# Shaping a minibinder for a DUF501 protein

The surface this binder covers is mostly loops, with a short strand and parts of helices alongside. It offers prolines, threonines and aromatic rings, along with exposed backbone and charged side chains. It belongs to a DUF501 domain-containing protein from Actinomycetes, and the binder is a helical miniprotein of 63 residues.

Target sequence: MTEPITPEEREVVARQLGRPPRALRAVAHRCPCGQPDVVQTSPRLEDGTPFPTLYYLTCPRAGAAASRLESTGRMREWQADLGTDPELAAGYRAAHEAYLAERDALGELPTRTTAGGMPDRVKCLHALAAHALAAGPGVNPVGDRAVAEMGQWWANGPCVRTPEDDGRASTAGSASDRGAERGRSRAGDEERA

Starting binder: QPLSDEIIREAFADLRRYPDSGYALEWFVALYETYPDSFRRYLKKRGRPDFNVEEYIREARRR

A model of the two together, with the target as the first chain:
Amino acid sequence: MTEPITPEEREVVARQLGRPPRALRAVAHRCPCGQPDVVQTSPRLEDGTPFPTLYYLTCPRAGAAASRLESTGRMREWQADLGTDPELAAGYRAAHEAYLAERDALGELPTRTTAGGMPDRVKCLHALAAHALAAGPGVNPVGDRAVAEMGQWWANGPCVRTPEDDGRASTAGSASDRGAERGRSRAGDEERA
Amino acid sequence: QPLSDEIIREAFADLRRYPDSGYALEWFVALYETYPDSFRRYLKKRGRPDFNVEEYIREARRR
Repeated sequence: MTEPITPEEREVVARQLGRPPRALRAVAHRCPCGQPDVVQTSPRLEDGTPFPTLYYLTCPRAGAAASRLESTGRMREWQADLGTDPELAAGYRAAHEAYLAERDALGELPTRTTAGGMPDRVKCLHALAAHALAAGPGVNPVGDRAVAEMGQWWANGPCVRTPEDDGRASTAGSASDRGAERGRSRAGDEERA
Repeated sequence: QPLSDEIIREAFADLRRYPDSGYALEWFVALYETYPDSFRRYLKKRGRPDFNVEEYIREARRR
């Protein structure tokens, strides 16, 4: 169940991402530590620009766990399983349609692009885990695998610390994931396509 | 209504900065599918009228 985001939660999400969140609408799932770990985003930015993402994994510890799975070859393995397991493939296509239906209820887009390579490719475990956490078990079978194998990313403390805790941790650097959406947007200097 | 040059630049920049991000690729694809003429005009203005956006997307998906 999604919950309207509070101003305090918006600040937590901005700290988790290391940037202002885009199109943020609601908290879709909370980590056992109590902080948001998946948010729901609107299908359009404030200026009306399409934004196909519906669920975004914000917890840096969960993101790091997803990145570790990506580095171990799980995406390739599960991609191959779609080709050899018709029940898994059908469930994954159903996950794509469920994602579209939820997004369309917030605002229809002229694209069927969803998340993580759905309906027939496995391209981002962060996105698939976010969908599975938001929707609950039994909706995204590849996302469910990812969540199960990510373990207990919260076990060593909360995913976001106070400014004083962050001060101590910041001398060691950020624990952000490797596929991170961190960093500057809108001011990029790479203008050549 | 055309997509602004700033958003197109941002979509390219996100994908370059985060080449392994499914989110960046999916946003780029959604924008291109919705506004292919805006991308063509942007690329022409940047001196790249022959840049093949579809091939760029296919290469990003092969990872």

All structures and binding effects here are computed, not measured, and may be mistaken. Each round mutates the current lead, meaning the best binder so far, and is compared with it.

## Round 1

What happens with Phe12→Ile in helix 1 and Glu26→Trp in helix 2?

Result: Predicted affinity is about the same, so the starting design remains the lead. Glu26 hydrogen-bonds to the backbone of target Gly116 and Gly117, whereas tryptophan rests against target Thr113, Gly117 and Lys123 in a shifted pose. New packing may offset the lost bonds. Neither residue at position 12 holds a steady contact.

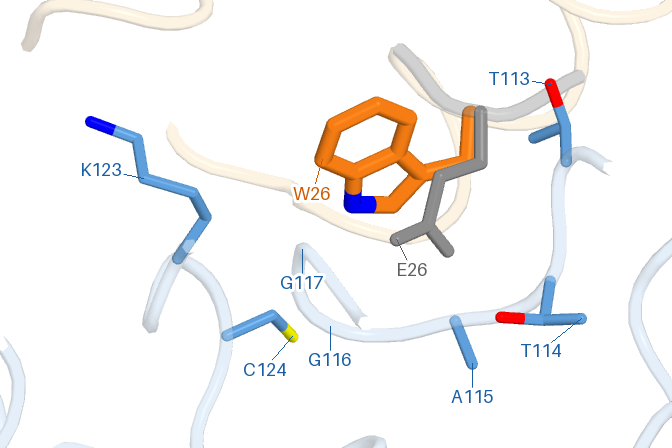
Glu26→Trp near target Thr113, Gly116, Gly117 and Lys123, with the old side chain gray, the new one orange and target residues blue. Throughout, dashed lines are the polar contacts of just the one model drawn; the discussion ignores those that don't recur across predictions.

## Round 2

How does Arg9→Pro in helix 1 fare?

Result: It performs on a par with the lead in silico and is not kept. The pose shifts, but neither side chain engages the target consistently.

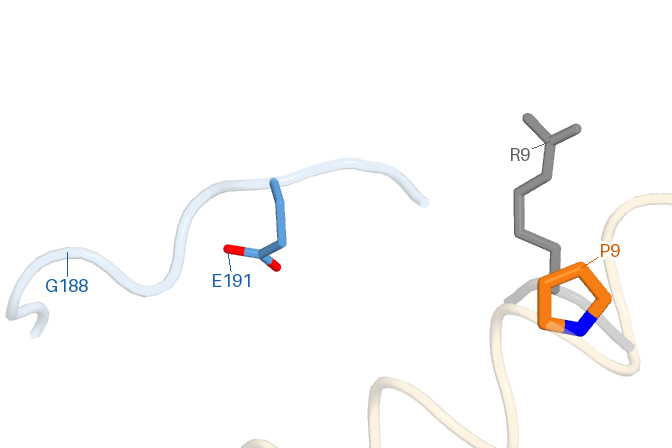
Arg9→Pro, with target Gly188 and Glu191.

## Round 3

What does Thr34→Val in helix 2 do?

Result: Predicted affinity increases, and this becomes the current lead. Threonine lies against target Pro50 and Pro110; valine keeps both and adds target Thr111. Exchanging a hydroxyl for a methyl group preserves the branched shape and probably suits the nonpolar proline rings better.

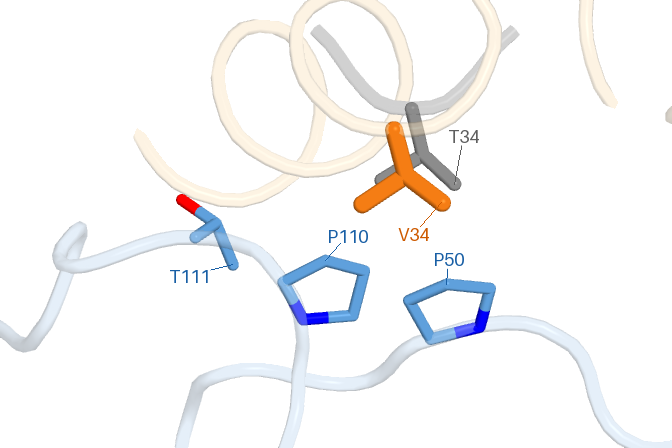
Thr34→Val among target Pro50, Pro110 and Thr111.

## Round 4

How does the binder respond to Glu10→Tyr in helix 1?

Result: It underperforms in silico, and the mutation is dropped. Glutamate has no steady partner, while tyrosine reaches target Glu190. However, the binder shifts: Trp27 leaves target Phe51, Val34 leaves target Thr111, and Arg61 loses its backbone hydrogen bond to target Lys123. The new contact seems to cost more than it contributes.

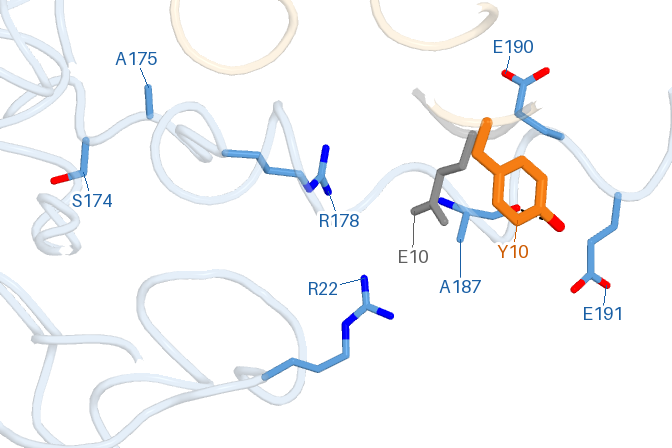
Glu10→Tyr, with target Arg22, Glu190 and Glu191.

## Round 5

What follows from Trp27→Arg in helix 2 with Ala60→Val in helix 4?

Result: Predicted affinity decreases sharply, and the pair is discarded. The variant cannot be placed reliably on the target. In the lead, Trp27 lies against target Phe51 and hydrogen-bonds to the backbone of target Pro50, while Ala60 only grazes target Lys123. Replacing a broad aromatic ring with a flexible, charged group is the likelier cause, though neither mutation is tested alone.

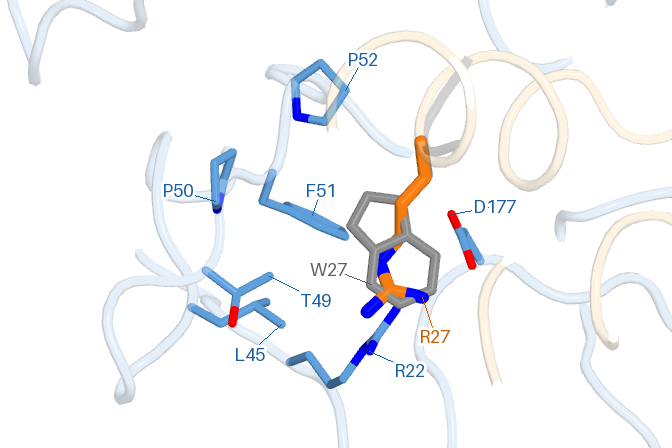
Trp27→Arg laid onto the earlier pose, near target Pro50, Phe51 and Pro52.

## Round 6

What is the effect of Arg61→Asp in helix 4 and Arg63→Asp at the C-terminus?

Result: The variant outperforms the lead in silico, and both mutations carry forward. Arg61 sits against target Arg121, bringing like charges together. Asp61 forms a salt bridge there instead and retains the backbone hydrogen bond to target Lys123, while position 63 goes from a backbone bond with that lysine to a light touch. In the shifted pose, binder Asp14 also regains a salt bridge with target Arg22. Better charge matching plausibly explains the gain, which belongs to the pair.

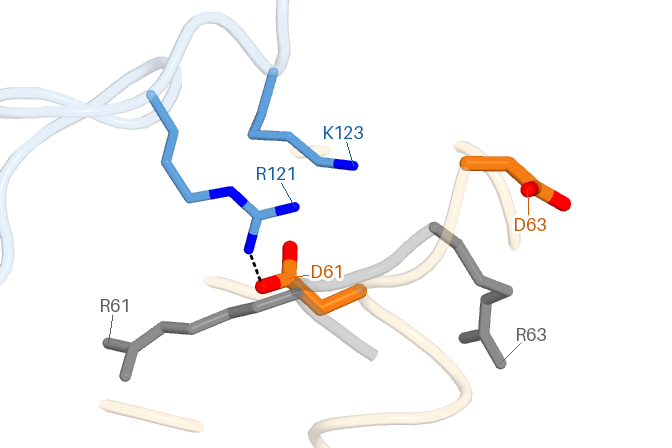
Arg61→Asp and Arg63→Asp beside target Arg121 and Lys123.

## Round 7

Does Leu3→Met in the N-terminal loop make a difference?

Result: Predicted affinity decreases, so leucine stays. Its faint contact with target Thr49 disappears and the binder moves, breaking the Asp14 salt bridge to target Arg22 and the Tyr23 hydrogen bond to the backbone of target Leu57. These indirect losses may matter more than the local one.

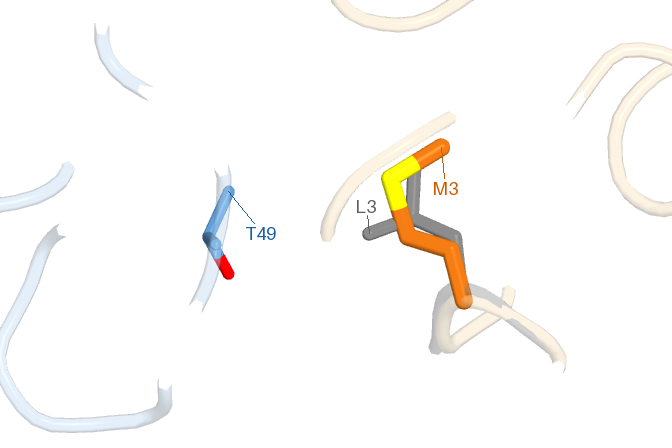
Leu3→Met beside target Thr49.

## Round 8

How does Val29→Ile in helix 2 compare?

Result: Predicted affinity holds level, and the lead stands. Although the pose shifts, both side chains merely brush target Thr113, so the extra carbon apparently adds little packing.

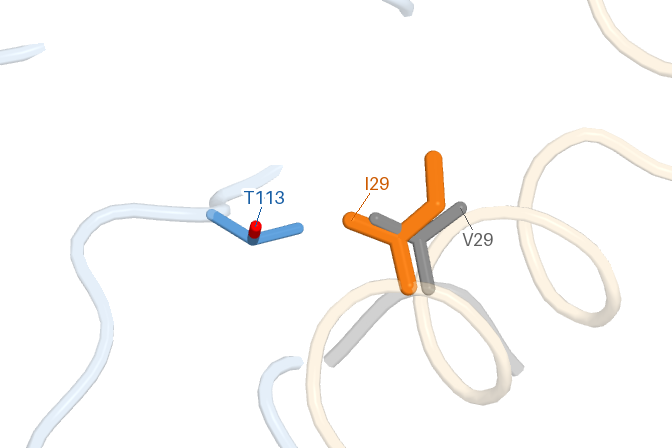
Val29→Ile beside target Thr113.

## Round 9

What comes of Leu31→Glu in helix 2?

Result: The variant underperforms by a wide margin in silico and is set aside. Leucine rests on target Pro50, whereas glutamate yields no dependable binding arrangement. A charge beside this nonpolar ring is probably costly, since it would shed water without an obvious partner.

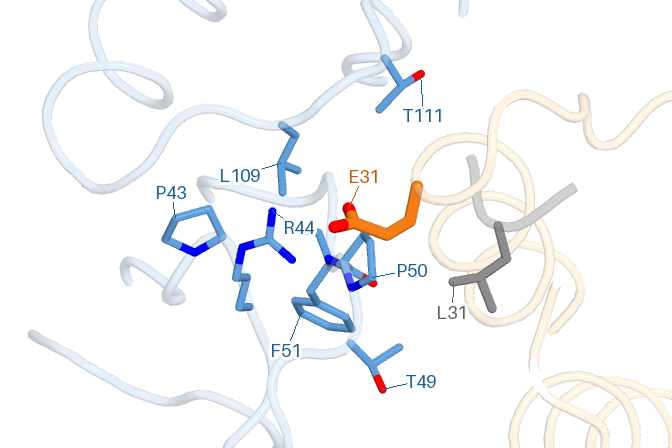
Leu31→Glu laid onto the earlier pose, near target Thr49, Pro50 and Phe51.

## Round 10

How do Asp14→Tyr in helix 1 and Tyr42→Glu in helix 3 fare together?

Result: There is a large decrease in predicted affinity, and neither is kept. Tyr14 hydrogen-bonds to target Arg19 and leans on target Arg22, but cannot form aspartate's salt bridge. The pose shifts, and binder Tyr23 loses its bond to target Leu57. The missing salt bridge is a plausible cause, although position 42, with no steady target contact in either form here, could affect the binder's fold.

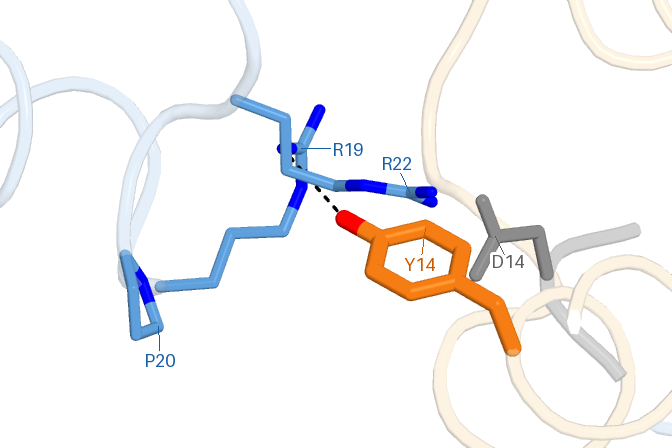
Asp14→Tyr near target Arg19, Pro20 and Arg22, with the old binder laid onto the new pose.

## Round 11

What about Phe12→Leu in helix 1 with Phe51→Leu in a binder loop?

Result: This pair underperforms in silico and is dropped. Position 12 loses a marginal contact with target Glu190, and binder position 51 has no steady contact before or after. The pose shifts, but the contacts do not explain the decline.

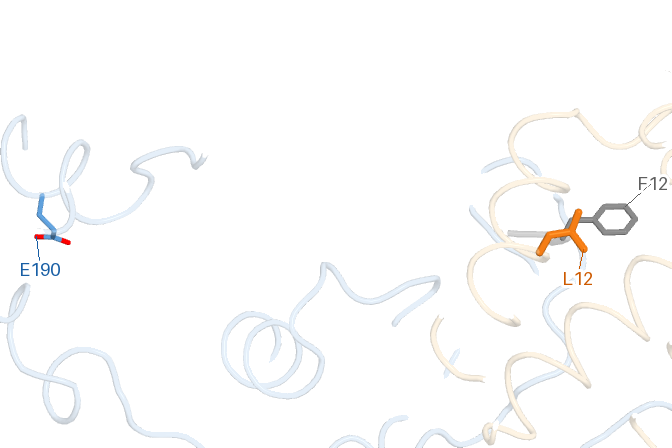
Phe12→Leu beside target Glu190.

## Round 12

What does Leu3→Tyr in the N-terminal loop do?

Result: Predicted affinity is essentially unchanged, and leucine remains. Where leucine skims target Thr49, tyrosine settles against both it and target Pro50. The shifted binder gains contacts elsewhere too, but its Tyr35 leaves target Pro50. Added contacts do not necessarily improve the prediction.

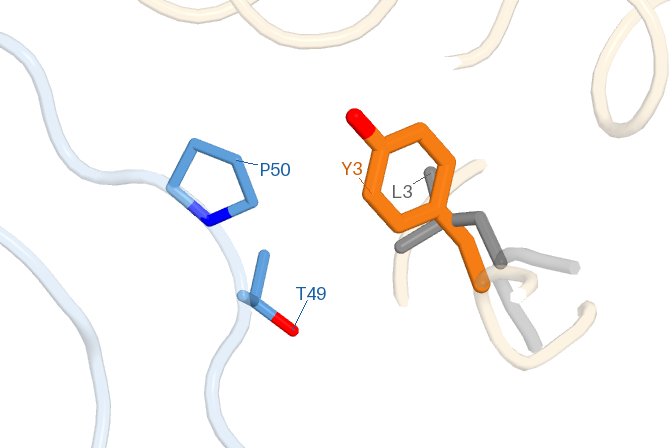
Leu3→Tyr beside target Thr49 and Pro50.

## Round 13

How does Ala30→Val in helix 2 perform?

Result: It outperforms the current lead in silico and replaces it. Alanine touches target Pro52 and Thr113, and valine additionally reaches target Thr111, probably filling the space more fully. Binder Tyr23 gains a hydrogen bond to the backbone of target Tyr55. The improvement comes even though binder Glu26 loses target Thr113 and Gly117, and binder Leu31 loses target Pro50.

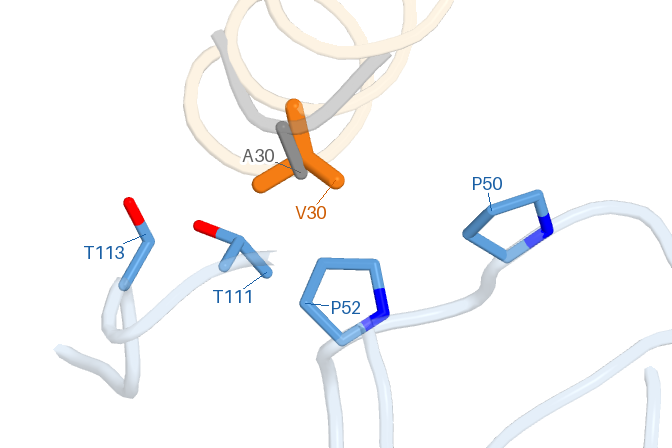
Ala30→Val among target Pro50, Pro52, Thr111 and Thr113.

## Round 14

Does Ile8→Leu in helix 1 alter the prediction?

Result: The variant roughly ties with the lead in silico and is not adopted. Neither isomer makes a lasting target contact. A new hydrogen bond from binder Arg46 to the backbone of target Glu191 brings no evident benefit.

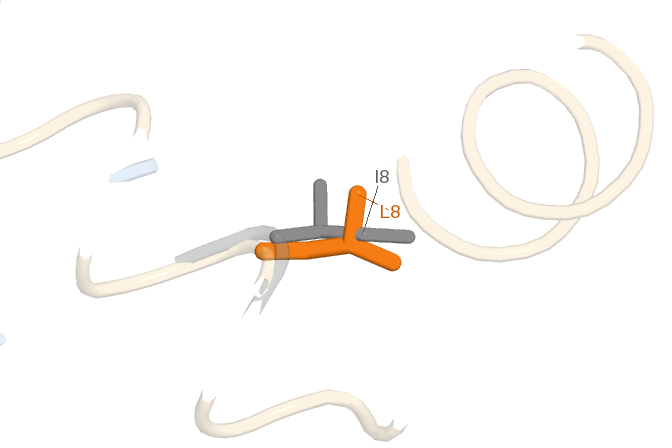
Ile8→Leu, with no target residue close enough to draw.

## Round 15

What is the effect of Tyr56→Leu in the binder's helix 4?

Result: Predicted affinity stays about level, so tyrosine is retained. It has no steady target partner, while leucine meets target Arg186, apparently to little advantage.

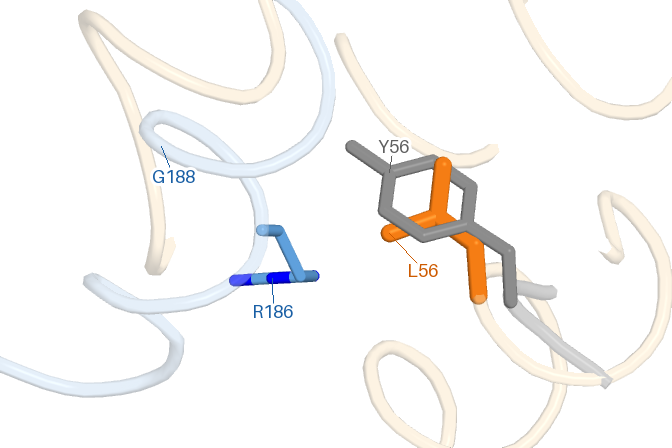
Tyr56→Leu near target Arg186 and Gly188.

## Round 16

How does Asp20→Gln, in the loop after helix 1, compare?

Result: It performs much like the lead in silico and is not kept. Aspartate only skims target Arg182, Gly183 and Arg184, and glutamine holds no steady contact, suggesting that those touches contribute little.

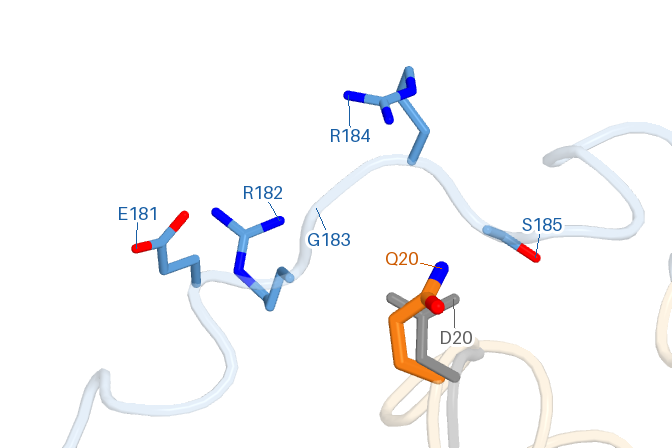
Asp20→Gln near target Arg182, Gly183 and Arg184.

## Round 17

What follows from Tyr42→Phe in helix 3 with Glu59→Ser in helix 4?

Result: Predicted affinity hardly moves, and the lead stands. Removing the tyrosine hydroxyl eliminates a hydrogen bond to target Glu190, while serine gives up glutamate's glancing contacts with target Arg184 and Arg186. These interactions appear dispensable.

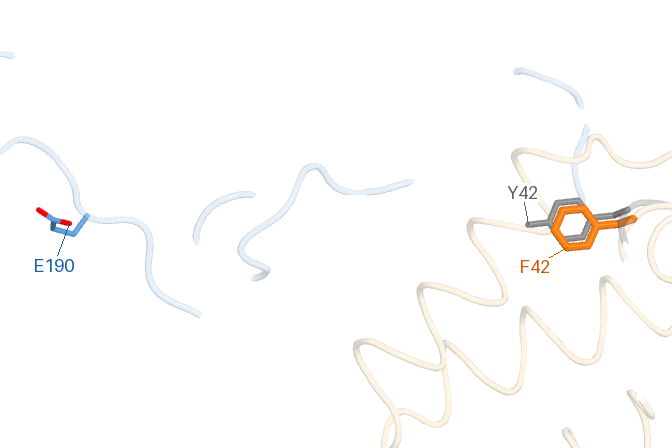
Tyr42→Phe beside target Glu190.

## Round 18

What happens with Asp20→Asn in the loop after helix 1?

Result: No clear change in predicted affinity emerges, and aspartate stays. The pose shifts and the faint contacts with target Arg182 to Arg184 vanish. As with glutamine, the negative charge seems unnecessary here.

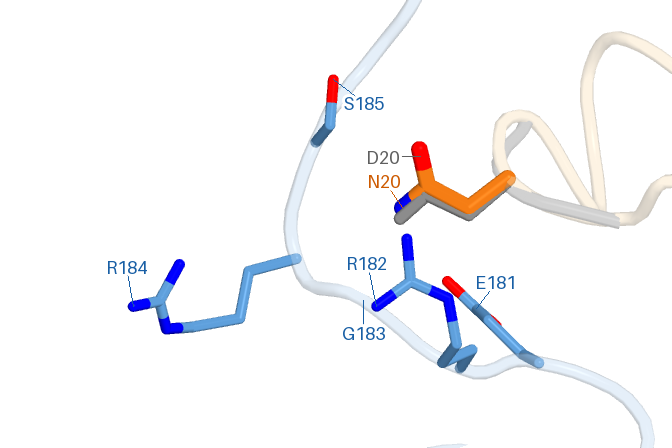
Asp20→Asn near target Arg182, Gly183 and Arg184.

## The design and its target

The best design overall comes from round 13. It carries Ala30→Val, Thr34→Val, Arg61→Asp and Arg63→Asp, has a confidently modelled interface, and far outperforms the start in silico.

Final binder: QPLSDEIIREAFADLRRYPDSGYALEWFVVLYEVYPDSFRRYLKKRGRPDFNVEEYIREADRD

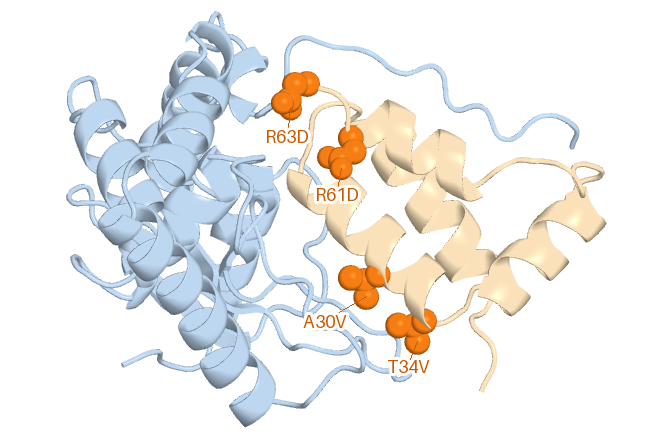
The final complex, with the target pale blue, the binder pale orange and side chains that differ from the start as orange spheres.

The predictions favor an interface built on binder helix 2, with aromatic side chains that both pack and hydrogen-bond. Binder Tyr23 lies against target Thr53, Tyr56, His126 and Ala127 and bonds to the backbone of the target's strand. Binder Trp27 covers target Phe51 and Pro52 and bonds to the backbone of target Pro50. Valines at binder positions 30 and 34 suit the neighboring prolines and threonines, and position 31 is best left nonpolar.

Around this core, the predictions favor acidic residues facing basic ones: binder Asp14 against target Arg22, and binder Asp61 and Asp63 against the patch formed by target Arg121 and Lys123. Contacts gained or lost along the target's C-terminal tail bring no predicted improvement.

The changes to avoid are a negative charge at binder position 31 and peripheral mutations that dislodge established contacts. On the less direct evidence of paired mutations, the predictions also favor keeping the binder's aromatic ring at position 27 and its aspartate at position 14.